The target is a bacterial TfoX N-terminal domain-containing protein.

Target sequence: MGHQDFAAIVLDRLLPLGEVGARAMFGCRGLYCDGTFFGIVQGERLYLKTDPATRPAYERRGMGPFRPNARQTIASFYEVPADVLTRDDELLAWAHAAVAAQRRLKAAGHRRARQSRPGEVDAER

Starting nanobody, numbered sequentially along the chain: QVQLVESGGGLVQVGGSLRLSCVVSGSDVDIAFIGWYRQAPGKRREMVADILSTGSTKYAGSVKGRFTISRDNAKKTSYLQMNNVKPEDTGVYYCRLLAPETYWGQGTQVTVSS

Backbone model:
Amino acid sequence: MGHQDFAAIVLDRLLPLGEVGARAMFGCRGLYCDGTFFGIVQGERLYLKTDPATRPAYERRGMGPFRPNARQTIASFYEVPADVLTRDDELLAWAHAAVAAQRRLKAAGHRRARQSRPGEVDAER
Amino acid sequence: QVQLVESGGGLVQVGGSLRLSCVVSGSDVDIAFIGWYRQAPGKRREMVADILSTGSTKYAGSVKGRFTISRDNAKKTSYLQMNNVKPEDTGVYYCRLLAPETYWGQGTQVTVSS
């Protein structure tokens, strides 16, 4: 009974979402769907992109933002609850919402960049 | 506020056809998939059909080849075409939405009679 790669297991379950893959990042793996960065795997935990519309579902489950190390918090990515991880349809739906949230934020950020305020930190990045 | 309204249920003779509709209303939600479930008296609610935003479908084995699920994204509507119905198809049919949390409709009764 060898330990399977958690990122690979998650991606296999997300195949219906689209063309999904993982890329190495500093101490974790970034998850992509059709070129959209939507998730992070660190250890056996999955974090998904949120926006103000989707984040309350995570907070109601007591989930918090991704902290890659003691100095950083990536406030727009939240840990997926264990019960969601155990059900294929829920995992797909939460990941679908994460991809959509990231696409909305990228579209909105592009419009703001034409009139942007340099150096502003946005928790929705 | 997300609301799901099923319609199209009723009495249908064995071998007949019926079309169910589920209209999703409320604020702008990202519909990951819409599905149909059914519950016969005294039994657990069971999956009948699912359709993803990509158009991909899944069916319970008992309805495959007889039922067809579809969706119209512009109208935020899912349809379940039920053909060649059998007495076993009797039950309350529920629309289920994942976006990303689960929402259920109120259900619509389908009764198959001989």

All the effects described here are computed, not measured: they come from evaluating the binding interface in predicted structures.

## Mutant 1

I31->H + A32->T + T54->I is predicted to be strongly deleterious. In the starting design, our first template, the binder's A32 rests against target A93 and H96, while its I31 and T54 only graze the surface. The mutant cannot be placed reliably, so its contacts are unknown. A branched threonine may be too large for the alanine's space, but any of the mutations could be responsible.

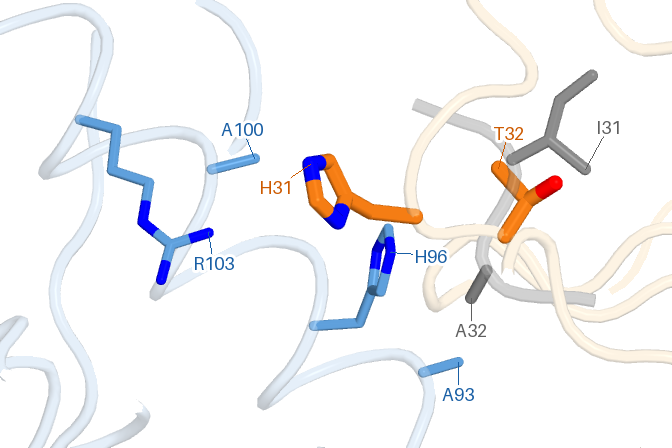
I31->H + A32->T laid onto the template's pose near target A93 and H96, with old side chains in gray, new ones in orange and target residues in blue. Each close-up shows one of several predicted models, with close polar atoms joined by dashes; the text follows the consensus of the predictions, so the two can differ.

## Mutant 2

I31->G + R96->P + E101->M underperforms badly in silico, again without a dependable pose. In the template, the binder's R96 and E101 in CDR3 form salt bridges with target D89 and R60, respectively. Neither replacement carries a charge, and proline also constrains the backbone, so both chemistry and loop shape may suffer.

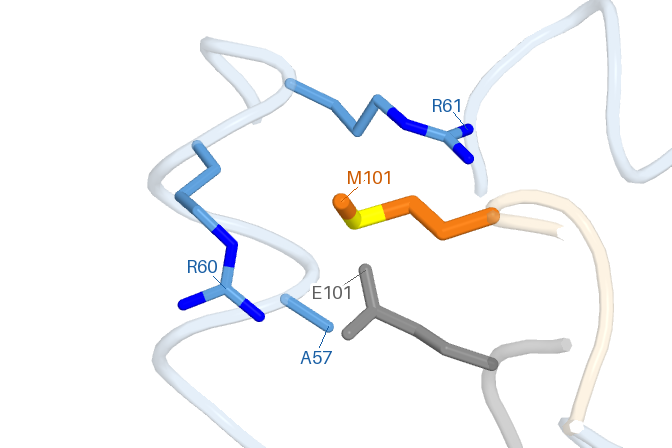
E101->M laid onto the template's pose near target A57, R60 and R61.

## Mutant 3

T54->N + A99->G is predicted to be highly beneficial and becomes the template. The binder's T54 in CDR2 only brushed target P16 and L17, whereas asparagine hydrogen-bonds to the backbone of both. Its amide is well suited to exposed main chain, even beside hydrophobic side chains.

In CDR3, G99 lightly touches target A93 and W94, where alanine had no steady contact. The binder's R96 also gives up target D89 and pairs with E90. The new hydrogen bonds are an appealing explanation for the gain, though neither mutation is tested alone.

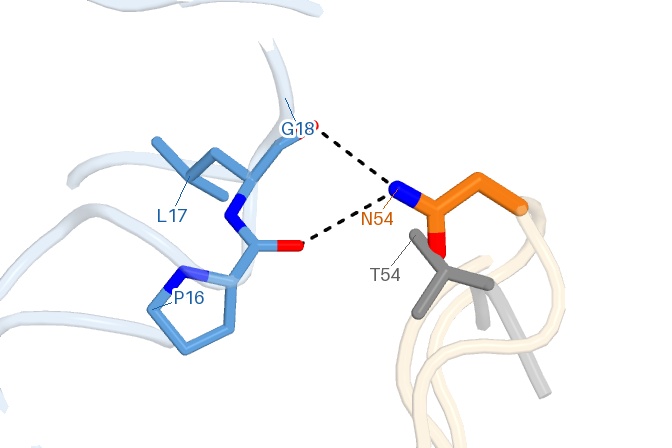
T54->N beside target P16, L17 and G18.

## Mutant 4

R96->K + E101->M is predicted to be deleterious. The binder's K96 keeps the salt bridge to target E90, but M101 trades the one to target R60 for nonpolar contact with target A53 and T54. CDR2 also loosens, with L52 leaving target P16 and H96, and the binder's D50 comes close to the like-charged target D89. The new packing apparently fails to cover these costs.

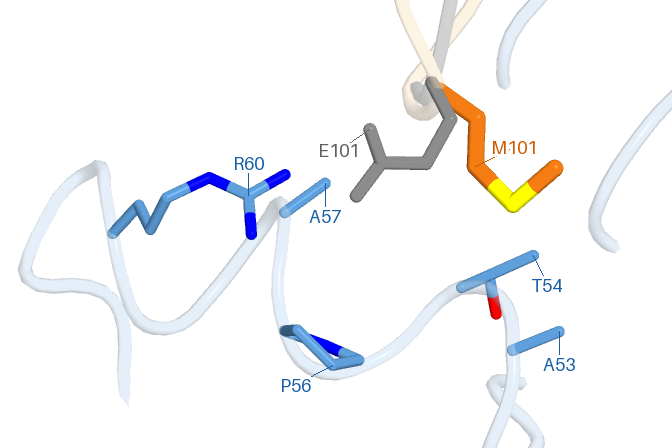
E101->M near target A53, T54, A57 and R60.

## Mutant 5

With F33->L + S53->R + N54->H, the design falls far behind the template in silico. The binder's F33 spanned target L92, A93 and H96, while the smaller leucine reaches only A93. R53 finds no steady partner, and H54 merely skims target P16 where asparagine made backbone hydrogen bonds. Each position loses something, so the damage may well be shared.

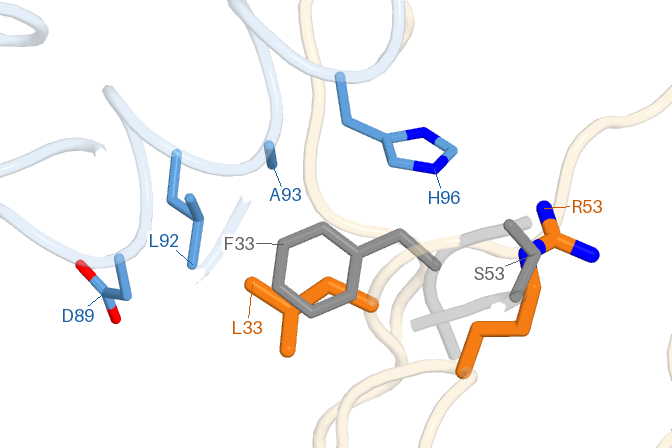
F33->L + S53->R near target L92, A93 and H96.

## Mutant 6

F33->L + N54->K + R96->H is predicted to be severely deleterious, and its position on the target is uncertain. The mutations remove the binder's aromatic contact with target L92, A93 and H96, its amide beside P16 and L17, and its arginine opposite E90. Lysine cannot copy the amide's hydrogen-bonding geometry, and a mostly uncharged histidine is probably a poor partner for glutamate.

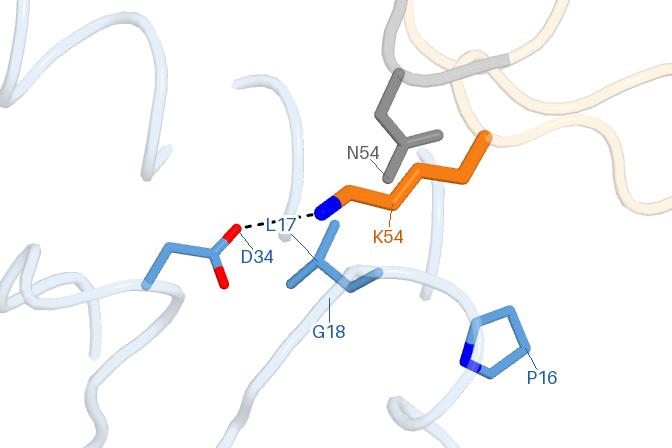
N54->K near target P16, L17 and D34.

## Mutant 7

D30->R + R96->Y underperforms by a wide margin in silico, with no trustworthy pose to inspect. In the template, the binder's D30 in CDR1 lies against target A100 and forms a salt bridge with R104. Reversing its charge would set arginine against arginine, while tyrosine at binder position 96 would give up the ion pair with target E90.

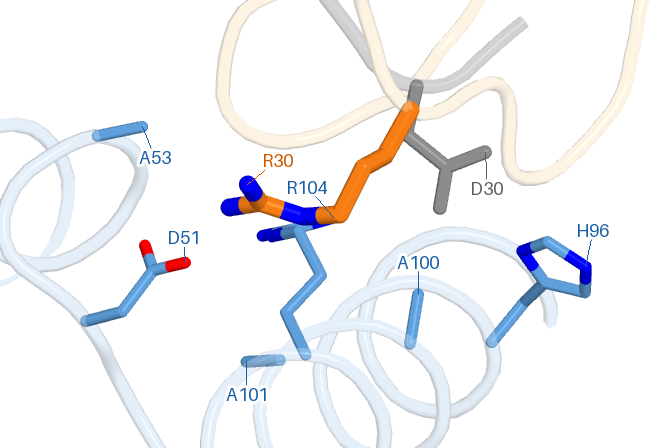
D30->R laid onto the template's pose near target H96, A100 and R104.

## Mutant 8

S56->R + E101->D outperforms the template in silico and replaces it. The binder's R56 lightly touches target L15 and P16, little more than serine did. D101 keeps the salt bridge to target R60 with a shorter side chain, while giving up contact with A57. A shorter acid may hold that pair with less loss of flexibility, but the contacts do not clearly explain the gain.

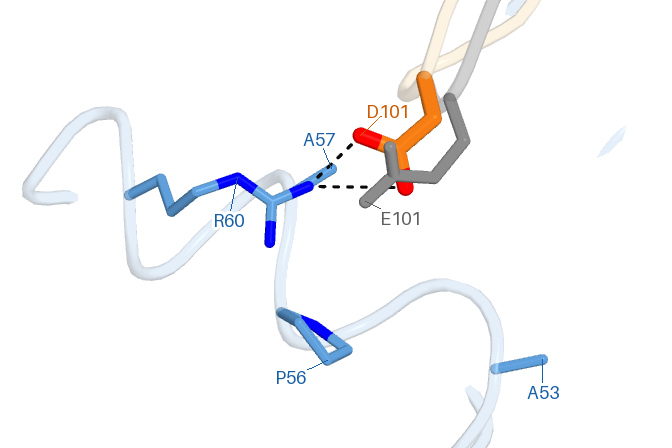
E101->D near target A57 and R60.

## Mutant 9

D28->Y + L98->M + G99->I is predicted to be strongly deleterious. The binder's Y28 loses aspartate's faint contact with target R104, although M98 sits more firmly against target A93 than leucine did. I99 leaves target A93 and W94 and just reaches A53. Meanwhile, the binder's L52 and N54 both lose hold of target P16. A bulky residue at 99 may shift CDR3 enough to disturb the neighboring loop.

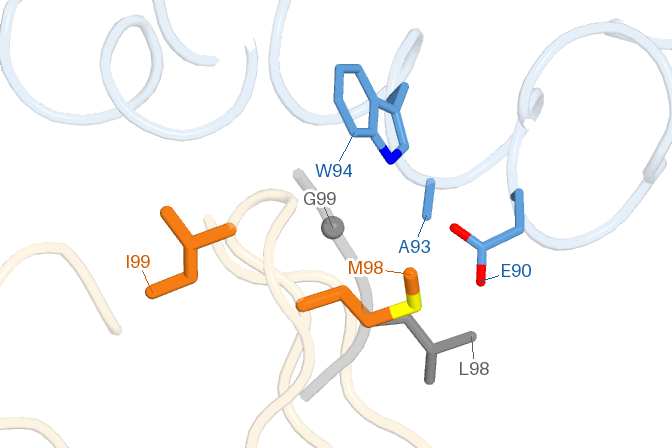
L98->M + G99->I near target E90, A93 and W94.

## Mutant 10

L52->I + L98->I underperforms in silico. The binder's L52 touched target P16, L17 and H96, whereas isoleucine keeps H96 and swaps the other two for L92. I98 makes closer contact with target A93, yet the design still slips. Leucine and isoleucine are the same size but branch differently, which may be enough to lose a useful contact with the P16 patch.

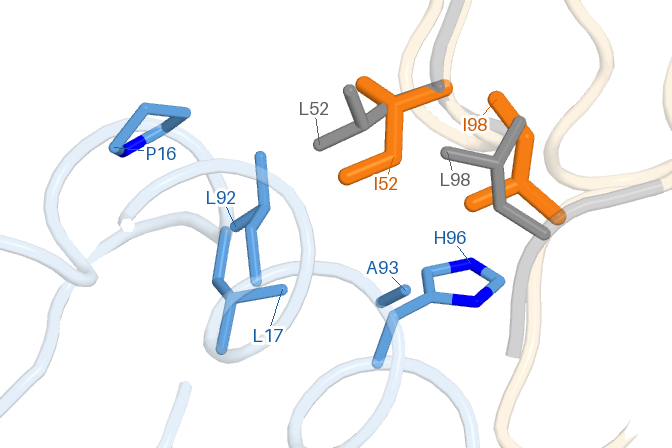
L52->I + L98->I near target P16, L17, L92, A93 and H96.

## Mutant 11

For S53->R + G99->L, the predicted effect is highly deleterious, and no convincing complex emerges. The binder's S53 hydrogen-bonded to target H96, and its G99 lay close to target A93 and W94. Both mutations put a much larger side chain in place of a tiny one, so crowding is a plausible cause.

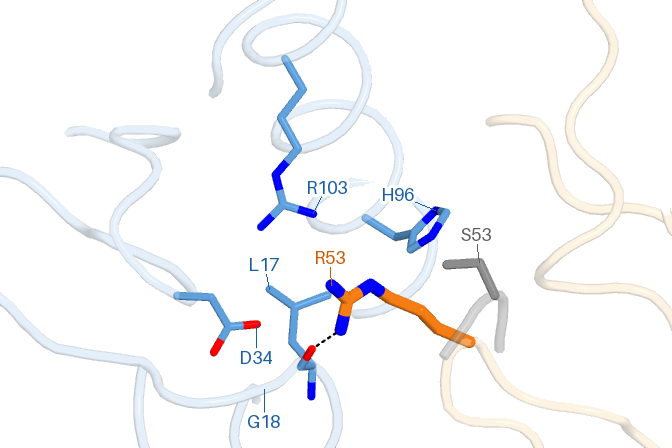
S53->R near target L17, H96 and R103.

## Mutant 12

A32->V + R56->L greatly underperforms the template in silico and leaves the pose unresolved. The binder's A32 had only glancing contact with target H96, as did R56 with target L15 and P16, so the contacts say little about why. As in mutant 1, a branched residue replaces A32, which hints at limited room there.

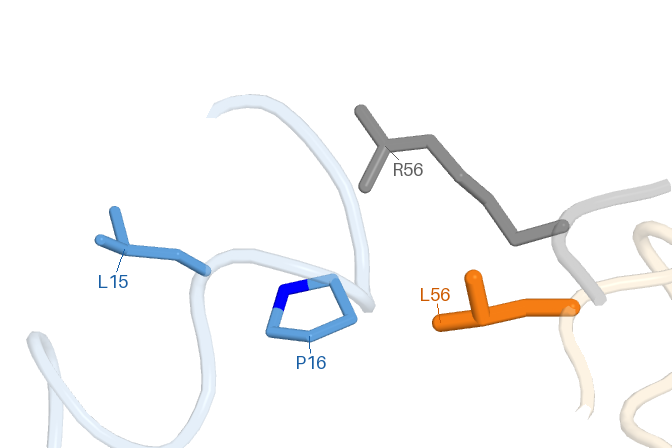
R56->L beside target L15 and P16.

## Mutant 13

F33->I + G99->R is predicted to be very deleterious. The binder's I33 keeps target L92 but exchanges A93 for D89, a less natural neighbor for a hydrocarbon side chain. R99 makes no lasting target contact, and the binder's N54 loses its hydrogen bond to target L17. The result fits a preference for a ring at 33, a small residue at 99, or both.

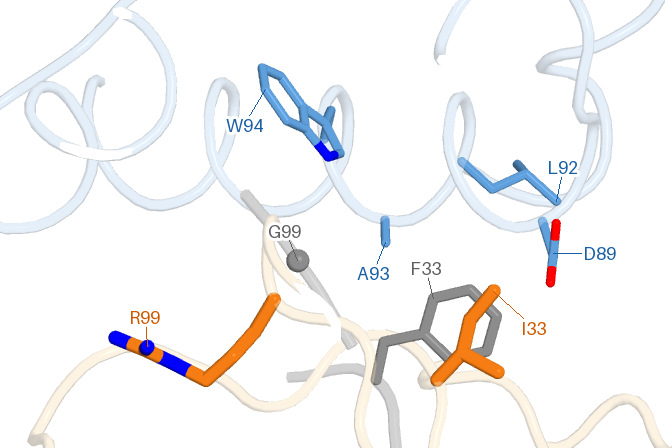
F33->I + G99->R near target D89, L92, A93 and W94.

## Mutant 14

L52->F + S53->T + P100->L is predicted to be beneficial, and all three mutations carry into the new template. The binder's P100 touched target Y58, W94 and A97. Leucine keeps the last two and trades Y58 for target T54 and A57, plausibly filling this largely hydrophobic surface better.

In CDR2, F52 bridges target P16 and L92, and T53 leans against target H96 where serine made a hydrogen bond. The binder's D30 gains hydrogen bonds to H96 and the backbone of A97, while its N54 loses the one to L17. The credit belongs to the combination.

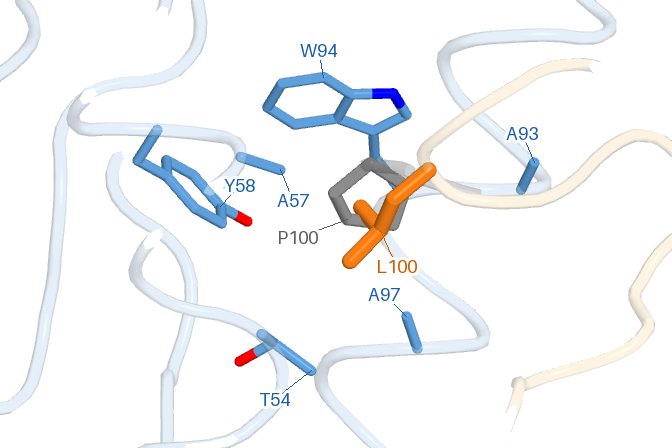
P100->L among target T54, A57, Y58, W94 and A97.

## Mutant 15

T53->S + G99->A is predicted to be neutral, so the template stays. The binder's S53 both touches and hydrogen-bonds to target H96, and A99 grazes target A93 and W94 just as glycine did. The binder's D30 exchanges its hydrogen bonds for a salt bridge with target R104. Both mutated positions appear to accept either small residue, which suggests that glycine at 99 is not essential.

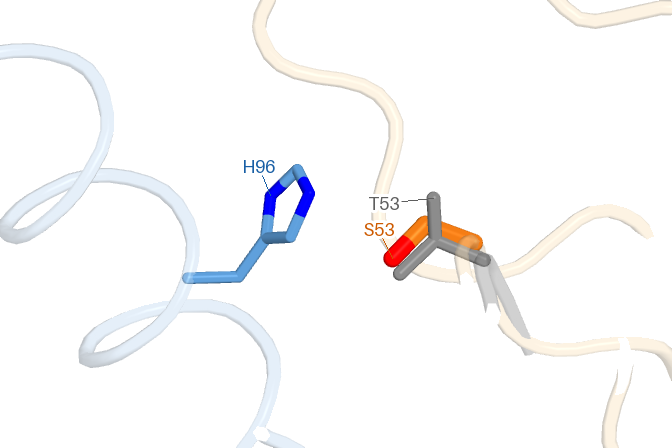
T53->S beside target H96.

## Mutant 16

F52->W + L100->F underperforms sharply in silico. The binder's F100 keeps all of leucine's partners and adds target Y58, but W52 loses target P16 and retains only L92. The binder's F33 and T53 also come away from target L92 and H96, respectively. The larger rings may prop the surfaces apart, so a local gain in contact comes with losses elsewhere.

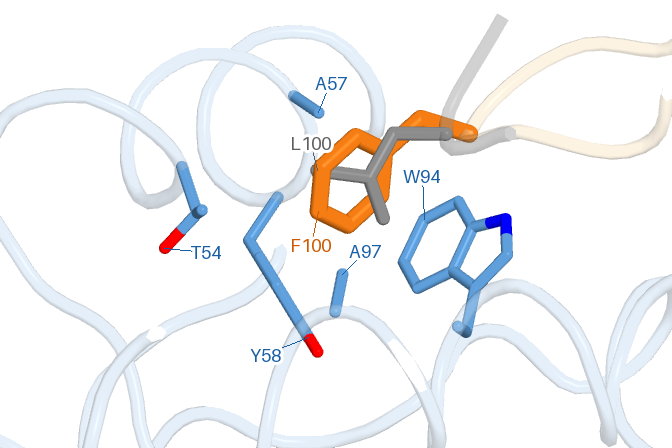
L100->F among target T54, A57, Y58, W94 and A97.

## What the target wants

The best design is mutant 14, which far outperforms the start in silico and has a confidently predicted interface. It carries L52->F + S53->T + T54->N + S56->R + A99->G + P100->L + E101->D.

Final sequence: QVQLVESGGGLVQVGGSLRLSCVVSGSDVDIAFIGWYRQAPGKRREMVADIFTNGRTKYAGSVKGRFTISRDNAKKTSYLQMNNVKPEDTGVYYCRLLGLDTYWGQGTQVTVSS

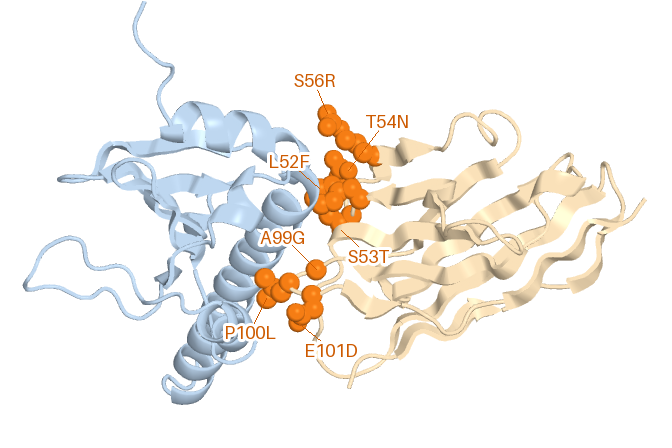
The final complex, with the target in pale blue, the binder in pale orange and side chains that differ from the start as orange spheres.

The predictions favor well-fitted hydrophobic side chains against the target's helices. The binder's F33 covers target D89 and L92, F52 joins P16 to L92, and L100 lies across target T54, A57, W94 and A97. Small residues suit the positions between them: alanine at binder 32 and serine or threonine at 53, both beside target H96, and glycine or alanine at 99.

Polar partners complete the modelled interface. The favored choices are asparagine at binder 54 for the backbone of target P16, aspartate at 30 for target H96 and A97 or R104, and an acid at 101 for target R60. The binder's R56 rests against target P16, and its K58 pairs with target D89, perhaps offsetting the nearby negative charge of binder D50.

Since mutations always came in groups, the warnings are inferences. The predictions disfavor large residues at binder 53 and 99, branching at 32, losing the ring at 33, removing the acids at 30 and 101, and enlarging 52 and 100 together beyond phenylalanine and leucine. Every mutant replacing binder N54 or R96 also underperforms, although R96 makes no steady target contact in the final model. Above all, the predictions favor keeping CDR2 seated against target P16.